The starting design is a 94-residue minibinder that lays two helices against a DUF1801 domain-containing protein from Planctomycetia.

Target sequence: MPTHKFLLLPENEGDYAAYAQHVSDPRALKVSDDLIRYMLDTLNWIPSINPANQAAWNGYGLNYYGPTVINKTGAPKAARIFLMWGSLFQEGPDKIELTGSYQWLEGAPESSGQYEKITMPRESIAKTILDLAELAEGAISGEFYLLHVGI

Starting design: MSLLEAIERQLARLVGHHAREFTRVYLRMFGADLPAKIKAFLVEKGYEEADYQVERFKRRYGLSEKDVKEFKELMYALVDYLIEVEIEKKRRAQ

In silico complex, binder last:
């Protein structure tokens, strides 16, 4: 299962070069790509920095295939969004089924396709997203920033 | 085209797109002379995606264990190849 990785790193006055040492850090919180994709539109509302290519970055959202920094500017909104998702998932049944994208083979009729189904225990989803909210809260003071590493 | 051929093409498209995209990101970060640890990490990322997509197609289309094994081998080879292709492209552009 491809995962997005999240961890807190010490802020260094806007110098994010140290992120490169942590792109494969095993201590990172792992969040499944299925969950990130399900929430993705709301994550695009979060102010962020692409430390690997700041000039080309639009200032919002996650770098899907690379690193993202969420510092004190974006951390309050990130924390609120993740908390809202975690709370929402807690209202679900014991096993939550999410509907993903519609998929079909190239060259076959579109009617031959199916929606992806993602089934996970409520406790697993809620714990993961609430833990992510807690990490984002750790970046609010500006003593730390939240590093995201994409898939 | 047969069902298995169509599945192979779709797997190659999905796995290949992923491998190209993340490799280009890490080449921007580190240049063409990737540290050995980073290159191993890219291979691991590509193989993880390959495993995921092949298992997803196994569940959806009822693939045999033989076909699953063959698709994984093909996708691993594709990952290895595309990472090297992107490294060489970066090297020539530097």
């Amino acid at each position: 299962m491809p995962t997005h990785k999240f961890l807190l790193l010490p802020e260094n006055e806007g110098d994010y070069a140290a992120y490169a040492q942590h792109v494969s850090d095993p201590r990172a919180l792992k969040v499944s790509d299925d969950l990130i994709r399900y929430m993705l539109d709301t994550l695009n509302w979060i102010p962020s920095i692409n430390p690997a290519n700041q000039a080309a970055w639009n200032g919002y959202g996650l770098n899907y295939y690379g690193p993202t920094v969420i510092n004190k500017t974006g951390a309050p909104k990130a924390a609120r969004i993740f908390l809202m998702w975690g709370s929402l998932f807690q209202e679900g049944p014991d096993k939550i089924e999410l509907t993903g994208s519609y998929q079909w083979l190239e060259g076959a009729p579109e009617s031959s396709g199916q929606y992806e189904k993602i089934t996970m225990p409520r406790e697993s989803i809620a714990k993961t997203i609430l833990d992510l909210a807690e990490l984002a809260e750790g970046a609010i003071s500006g003593e730390f920033y939240l590093l995201h590493v994409g898939i | 085209m047969s069902l298995l051929e169509a599945i192979e093409r779709q797997l190659a498209r999905l796995v290949g797109h992923h491998a190209r995209e993340f490799t280009r990101v890490y080449l921007r970060m580190f240049g063409a002379d990737l540290p050995a640890k980073i290159k191993a990490f890219l291979v691991e990322k590509g193989y993880e995606e390959a495993d995921y997509q092949v298992e997803r197609f196994k569940r959806r289309y009822g693939l045999s264990e033989k076909d699953v094994k063959e698709f994984k081998e093909l996708m691993y080879a594709l990952v290895d190849y595309l990472i090297e292709v992107e490294i060489e492209k970066k090297r020539r552009a530097q």

Binder helix 1 runs from the target's Leu105 and Glu106, past Tyr65, to a patch around Tyr19, Ala20 and Val23. Helix 2 meets both ends of the target chain, at Met1 and Pro2 and at Gly150 and Ile151, and also reaches Ser24, Gln114 and Glu116. All structures and effects described here come from computation, not from experiment. Each trial makes one substitution in the binder and is compared with the working design, meaning the best one so far.

The first trial, His18→Phe, is predicted to be very damaging. The binder's His18, on helix 1, lies against the target's Tyr65 and Ile151, and with Phe the complex can no longer be modelled reliably. A hydrophobic ring looks reasonable beside those neighbours, but Phe is larger and lacks the polar nitrogens of His. Either difference could matter.

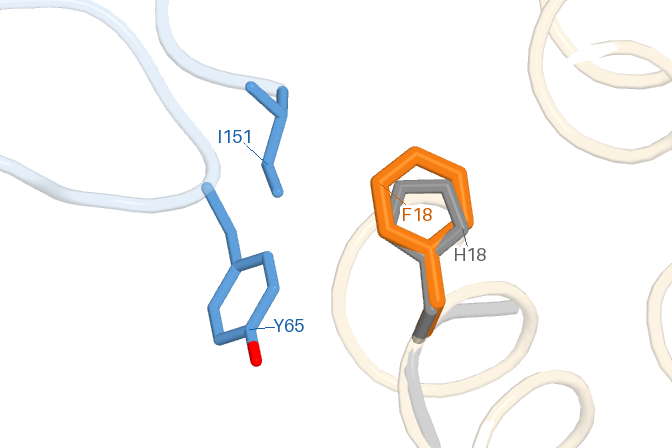
His18→Phe laid onto the earlier design's pose beside target Tyr65 and Ile151, with the old side chain gray, the new one orange and target residues blue. These views use one predicted model apiece and draw its polar contacts as dashes; the text follows the consensus of the predictions, so the two can differ.

Glu21→Met, about a turn along the same helix, is expected to hurt badly. Glu21 also rests against the target's Tyr65, and the Met variant has no dependable placement on the target. Met keeps a long, unbranched shape while dropping the charge, and the contacts don't reveal why that goes poorly in this design.

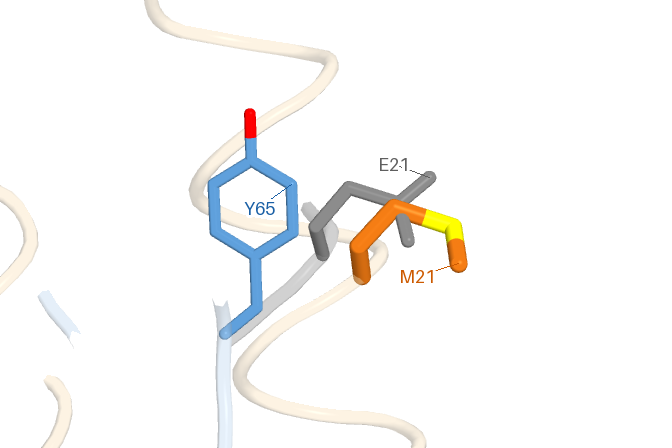
Glu21→Met beside target Tyr65.

His18→Asp is predicted to be very harmful. The contacts with the target's Tyr65 and Ile151 again give way to an uncertain binding position. Asp is short and negative, with little surface to offer either residue. Since a larger nonpolar ring also fares poorly, the site probably wants the particular size and polarity of His.

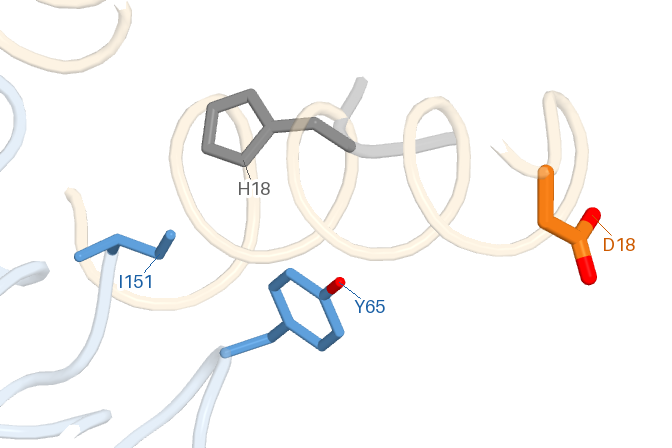
His18→Asp laid onto the earlier design's pose, with target Tyr65 and Ile151.

On helix 2, Lys45→Glu is expected to do serious harm. The binder's Lys45 hydrogen bonds to the backbone of the target's Gly150 and Ile151 and leans on Ile151, whereas the Glu variant cannot be placed with confidence. Backbone oxygens welcome a positive amine, so a carboxylate facing the end of the target chain may well be repelled.

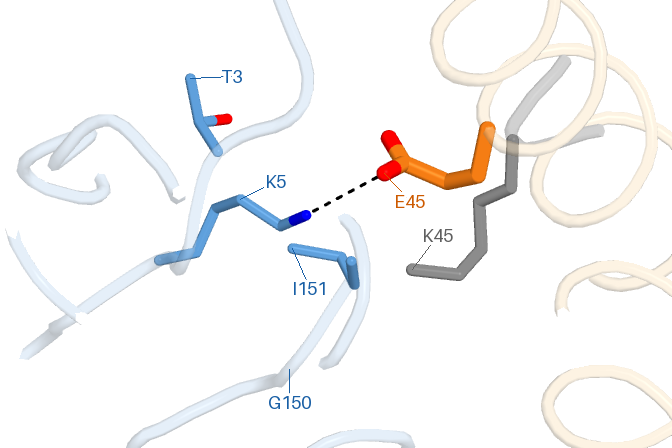
Lys45→Glu with target Thr3, Lys5, Gly150 and Ile151.

Ile7→Phe is predicted to be tolerated, with no real gain. Both side chains, near the start of helix 1, touch the target's Leu105, so one hydrophobic contact replaces another. Elsewhere, the binder's Gln10 gains a hydrogen bond to the backbone of target Trp104, and its Arg28 gains one to target Asn53, without improving the overall result. The working design keeps Ile7.

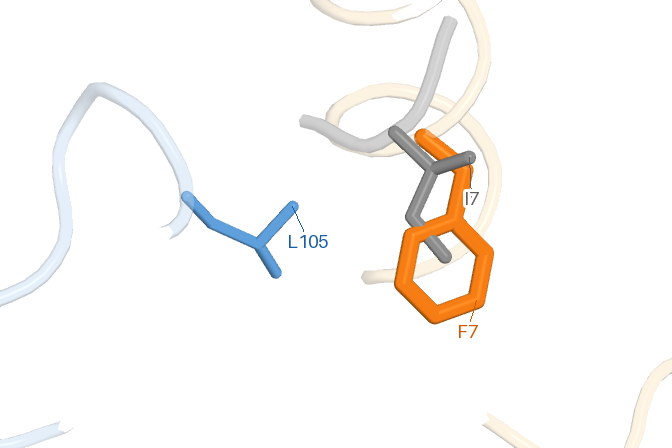
Ile7→Phe beside target Leu105.

Glu49→Phe is predicted to be advantageous. The binder's Glu49, on helix 2, only grazes the target's Pro2, while Phe settles against it. Aromatic faces pair well with proline rings, and a carboxylate has little to offer one, so the benefit plausibly comes from this fuller nonpolar contact. Phe49 enters the working design.

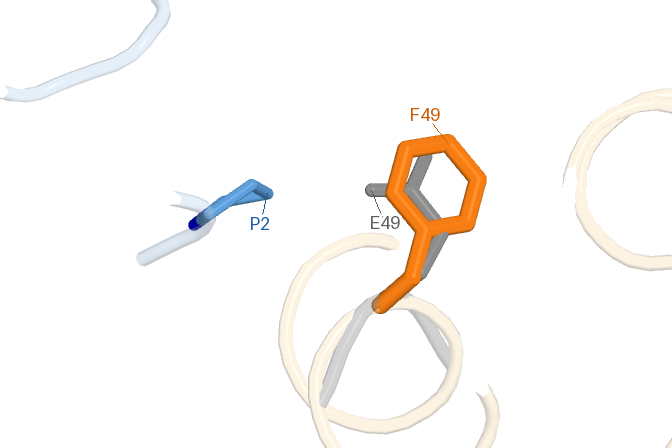
Glu49→Phe beside target Pro2.

The next trial, Gln10→Phe, is expected to hurt a great deal. Gln10 sits on helix 1 against the target's Leu105, and with Phe in its place no reliable arrangement of the complex emerges. A leucine neighbour might seem to invite a hydrophobic partner, but a rigid ring may not fit where the slender, polar Gln does.

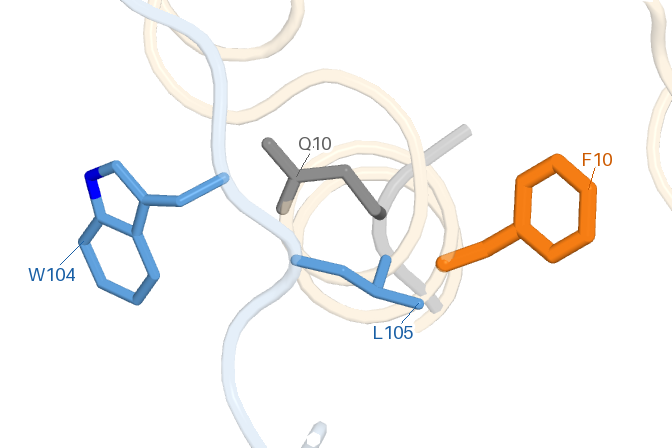
Gln10→Phe laid onto the earlier design's pose, with target Trp104 and Leu105.

With Gln10→Ile, the predicted effect is also severely damaging. Ile still touches the target's Leu105, as Gln does, so a lost contact is not the explanation. Both replacements at this position are nonpolar and bulkier close to the backbone, which suggests that the amide of Gln, its flexibility, or both suit this spot.

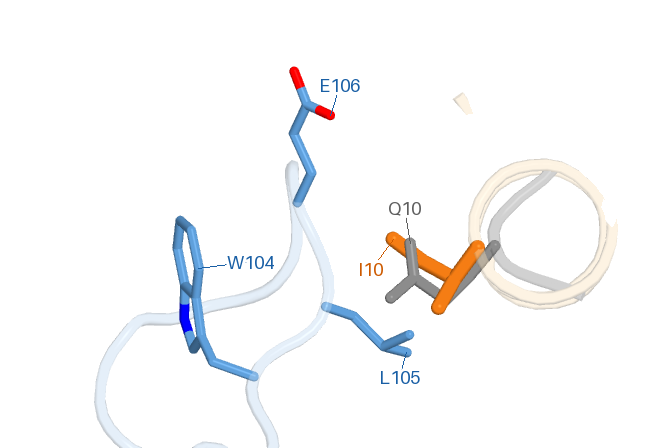
Gln10→Ile with target Trp104, Leu105 and Glu106.

Glu48→Pro is predicted to be highly harmful. In the working design, Glu48 merely brushes the target's Met1, yet the Pro variant has no well-defined position on the target. The likely cause lies within the binder. Proline lacks the backbone NH that a helix needs, and it could distort helix 2 right next to Phe49.

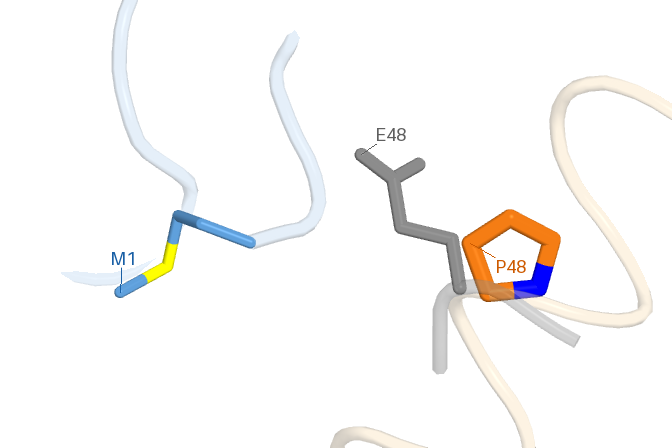
Glu48→Pro beside target Met1.

Val25→Ala is expected to help. This helix 1 position touches the target's Tyr65 both before and after the change. Ala favors a helix more than the β-branched Val does, and its smaller size may let the helix sit more comfortably against the ring. The gain comes even though the binder's Lys45 and Arg60 lose hydrogen bonds to the backbone of target Gly150 and Ser112, respectively, so those bonds appear dispensable. Ala25 is carried forward alongside Phe49.

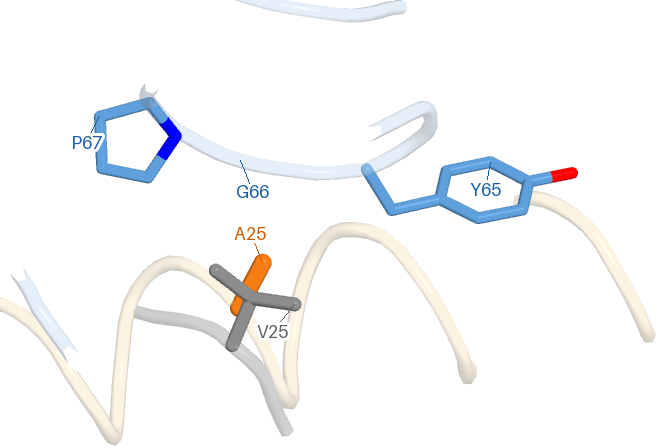
Val25→Ala with target Tyr65, Gly66 and Pro67.

Phe41→Leu is predicted to be helpful. The binder's Phe41, on helix 2, lies against Ser24 in a target loop, and Leu keeps that contact. A small serine offers little surface to a broad ring, so the more compact Leu may fit better, though the unchanged contact leaves that unsettled. The working design now carries Val25→Ala/Phe41→Leu/Glu49→Phe.

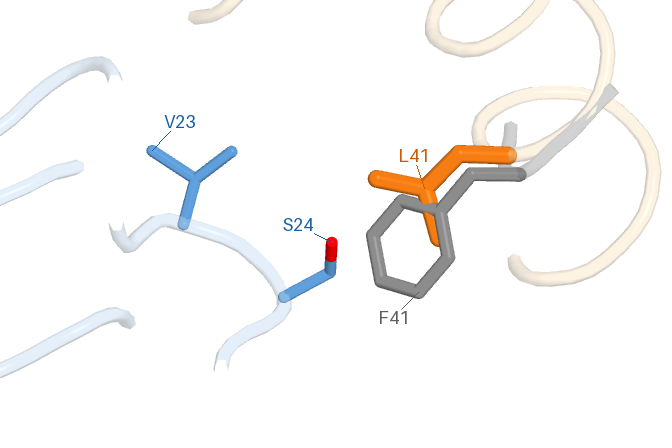
Phe41→Leu with target Val23 and Ser24.

For Glu21→Ile, the predicted result is a large loss. Ile retains the contact with the target's Tyr65. Meanwhile, the binder's Arg28 loses touch with target Ala52, and its Lys45 regains the hydrogen bond to the backbone of target Gly150. A β-branched side chain may sit awkwardly on this face of helix 1, which would agree with the benefit of removing Val25 one turn away.

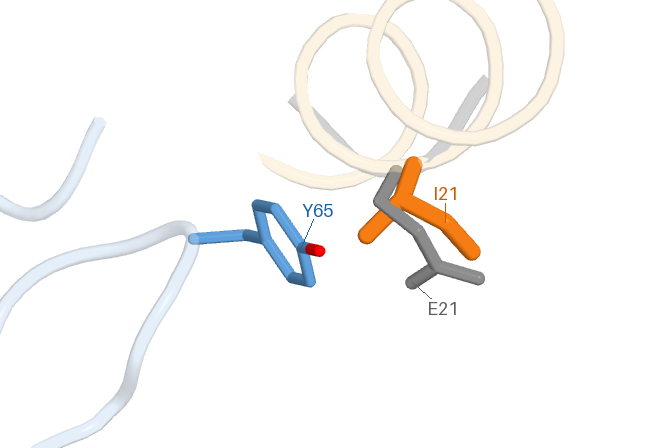
Glu21→Ile beside target Tyr65.

Glu21→Met, tried again on the current working design, is predicted to be harmless but no improvement. Met rests on the target's Tyr65 just as Glu does, so the charge seems unnecessary here, and an unbranched chain may matter more. The same substitution fares very poorly in the starting design. Three other positions have changed since then, and no trial isolates which of them accounts for the difference. Glu21 stays.

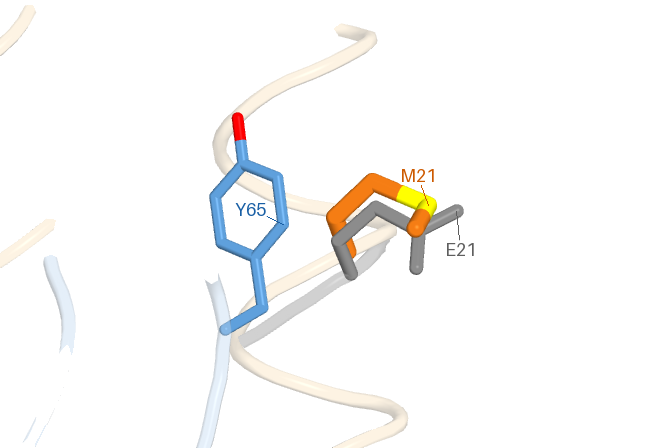
Glu21→Met in the updated design, beside target Tyr65.

Phe30→Asn is expected to hurt substantially. The binder's Phe30, on helix 1, covers the target's Ala20 and Val23, while Asn makes no lasting contact with the target. The nearby binder residue Arg28 also comes away from target Ala52 and Asn53. A short polar side chain probably cannot cover this hydrophobic patch, and losing it seems to loosen the neighbouring part of the helix.

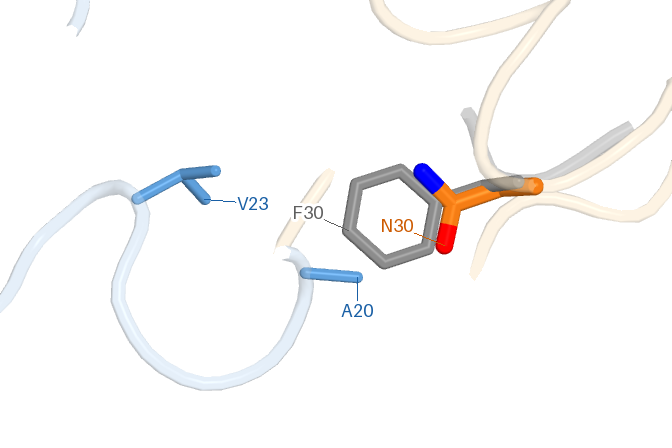
Phe30→Asn with target Ala20 and Val23.

Tyr52→Glu is predicted to be tolerated, leaving the design about level. Tyr52, on helix 2, touches the target's Met1 and Pro2, and Glu keeps only the Pro2 contact. However, the binder's Glu48 now lies against Met1, and its Arg56 gains a salt bridge with target Asp34. These new contacts may offset the missing ring. With no net benefit, Tyr52 is retained.

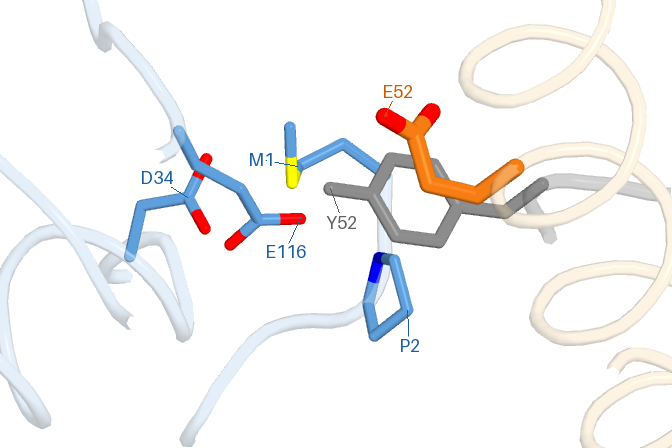
Tyr52→Glu with target Met1, Pro2, Asp34 and Glu116.

Tyr26→Phe is predicted to be strongly damaging. Either ring, on helix 1, touches the target's Val23, but with Phe the binder shifts on the target. The binder's Phe30 loses Val23, and its Leu41 loses target Ser24. Only a hydroxyl has been removed, so that group presumably helps set the binder's position, although no hydrogen bond from it to the target is evident. Tyr26 remains.

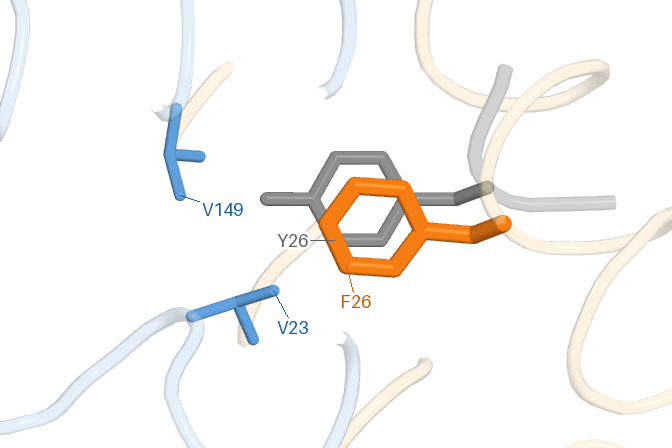
Tyr26→Phe with target Val23 and Val149.

The best design overall is the one with Val25→Ala/Phe41→Leu/Glu49→Phe. It is predicted to be far better than the starting design, and its interface is modelled with confidence.

Final design: MSLLEAIERQLARLVGHHAREFTRAYLRMFGADLPAKIKALLVEKGYEFADYQVERFKRRYGLSEKDVKEFKELMYALVDYLIEVEIEKKRRAQ

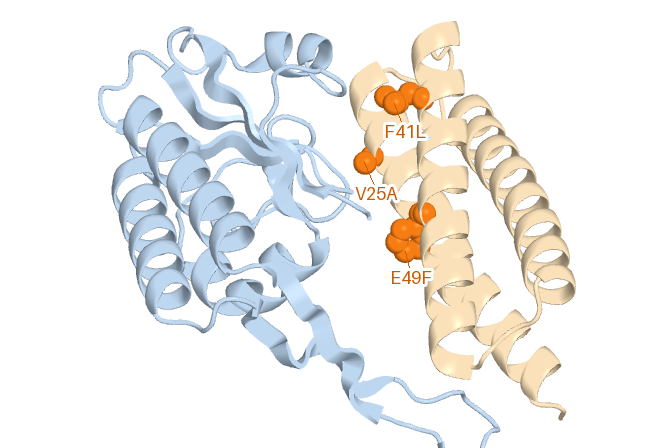
The whole final complex, with the target pale blue, the binder pale orange and the side chains that differ from the start shown as orange spheres.

For this target, the predictions favor a closely fitted helix 1. Around the target's Tyr65, they prefer His at binder position 18, a small Ala at 25 and an unbranched side chain at 21, where Glu is the safer choice and Met depends on the rest of the design. The target's Ala20 and Val23 are best served by the binder's Phe30 and Tyr26, hydroxyl included. Beside target Leu105, position 7 accepts either Ile or Phe, while position 10 does best with Gln.

On helix 2, the predictions favor Phe49 against the target's Pro2 and Leu41 against its Ser24, with some freedom at position 52. Lys is preferred to Glu at 45, although in the final model it sits near the like charge of target Lys5, so it is not necessarily ideal. That model also has salt bridges from binder Arg13 to target Glu106 and from binder Arg56 to target Glu116, with binder Met29 against target Tyr19 and Pro67, but no trial changes those positions.

The substitutions to avoid, by these predictions, are Phe or Asp at 18, Phe or Ile at 10, Ile at 21, Phe at 26, a short polar residue at 30, a negative charge at 45 and a proline at 48. The predicted gains come from suitably sized nonpolar side chains, and extra hydrogen bonds or hydrophobic bulk are no guarantee of a better design.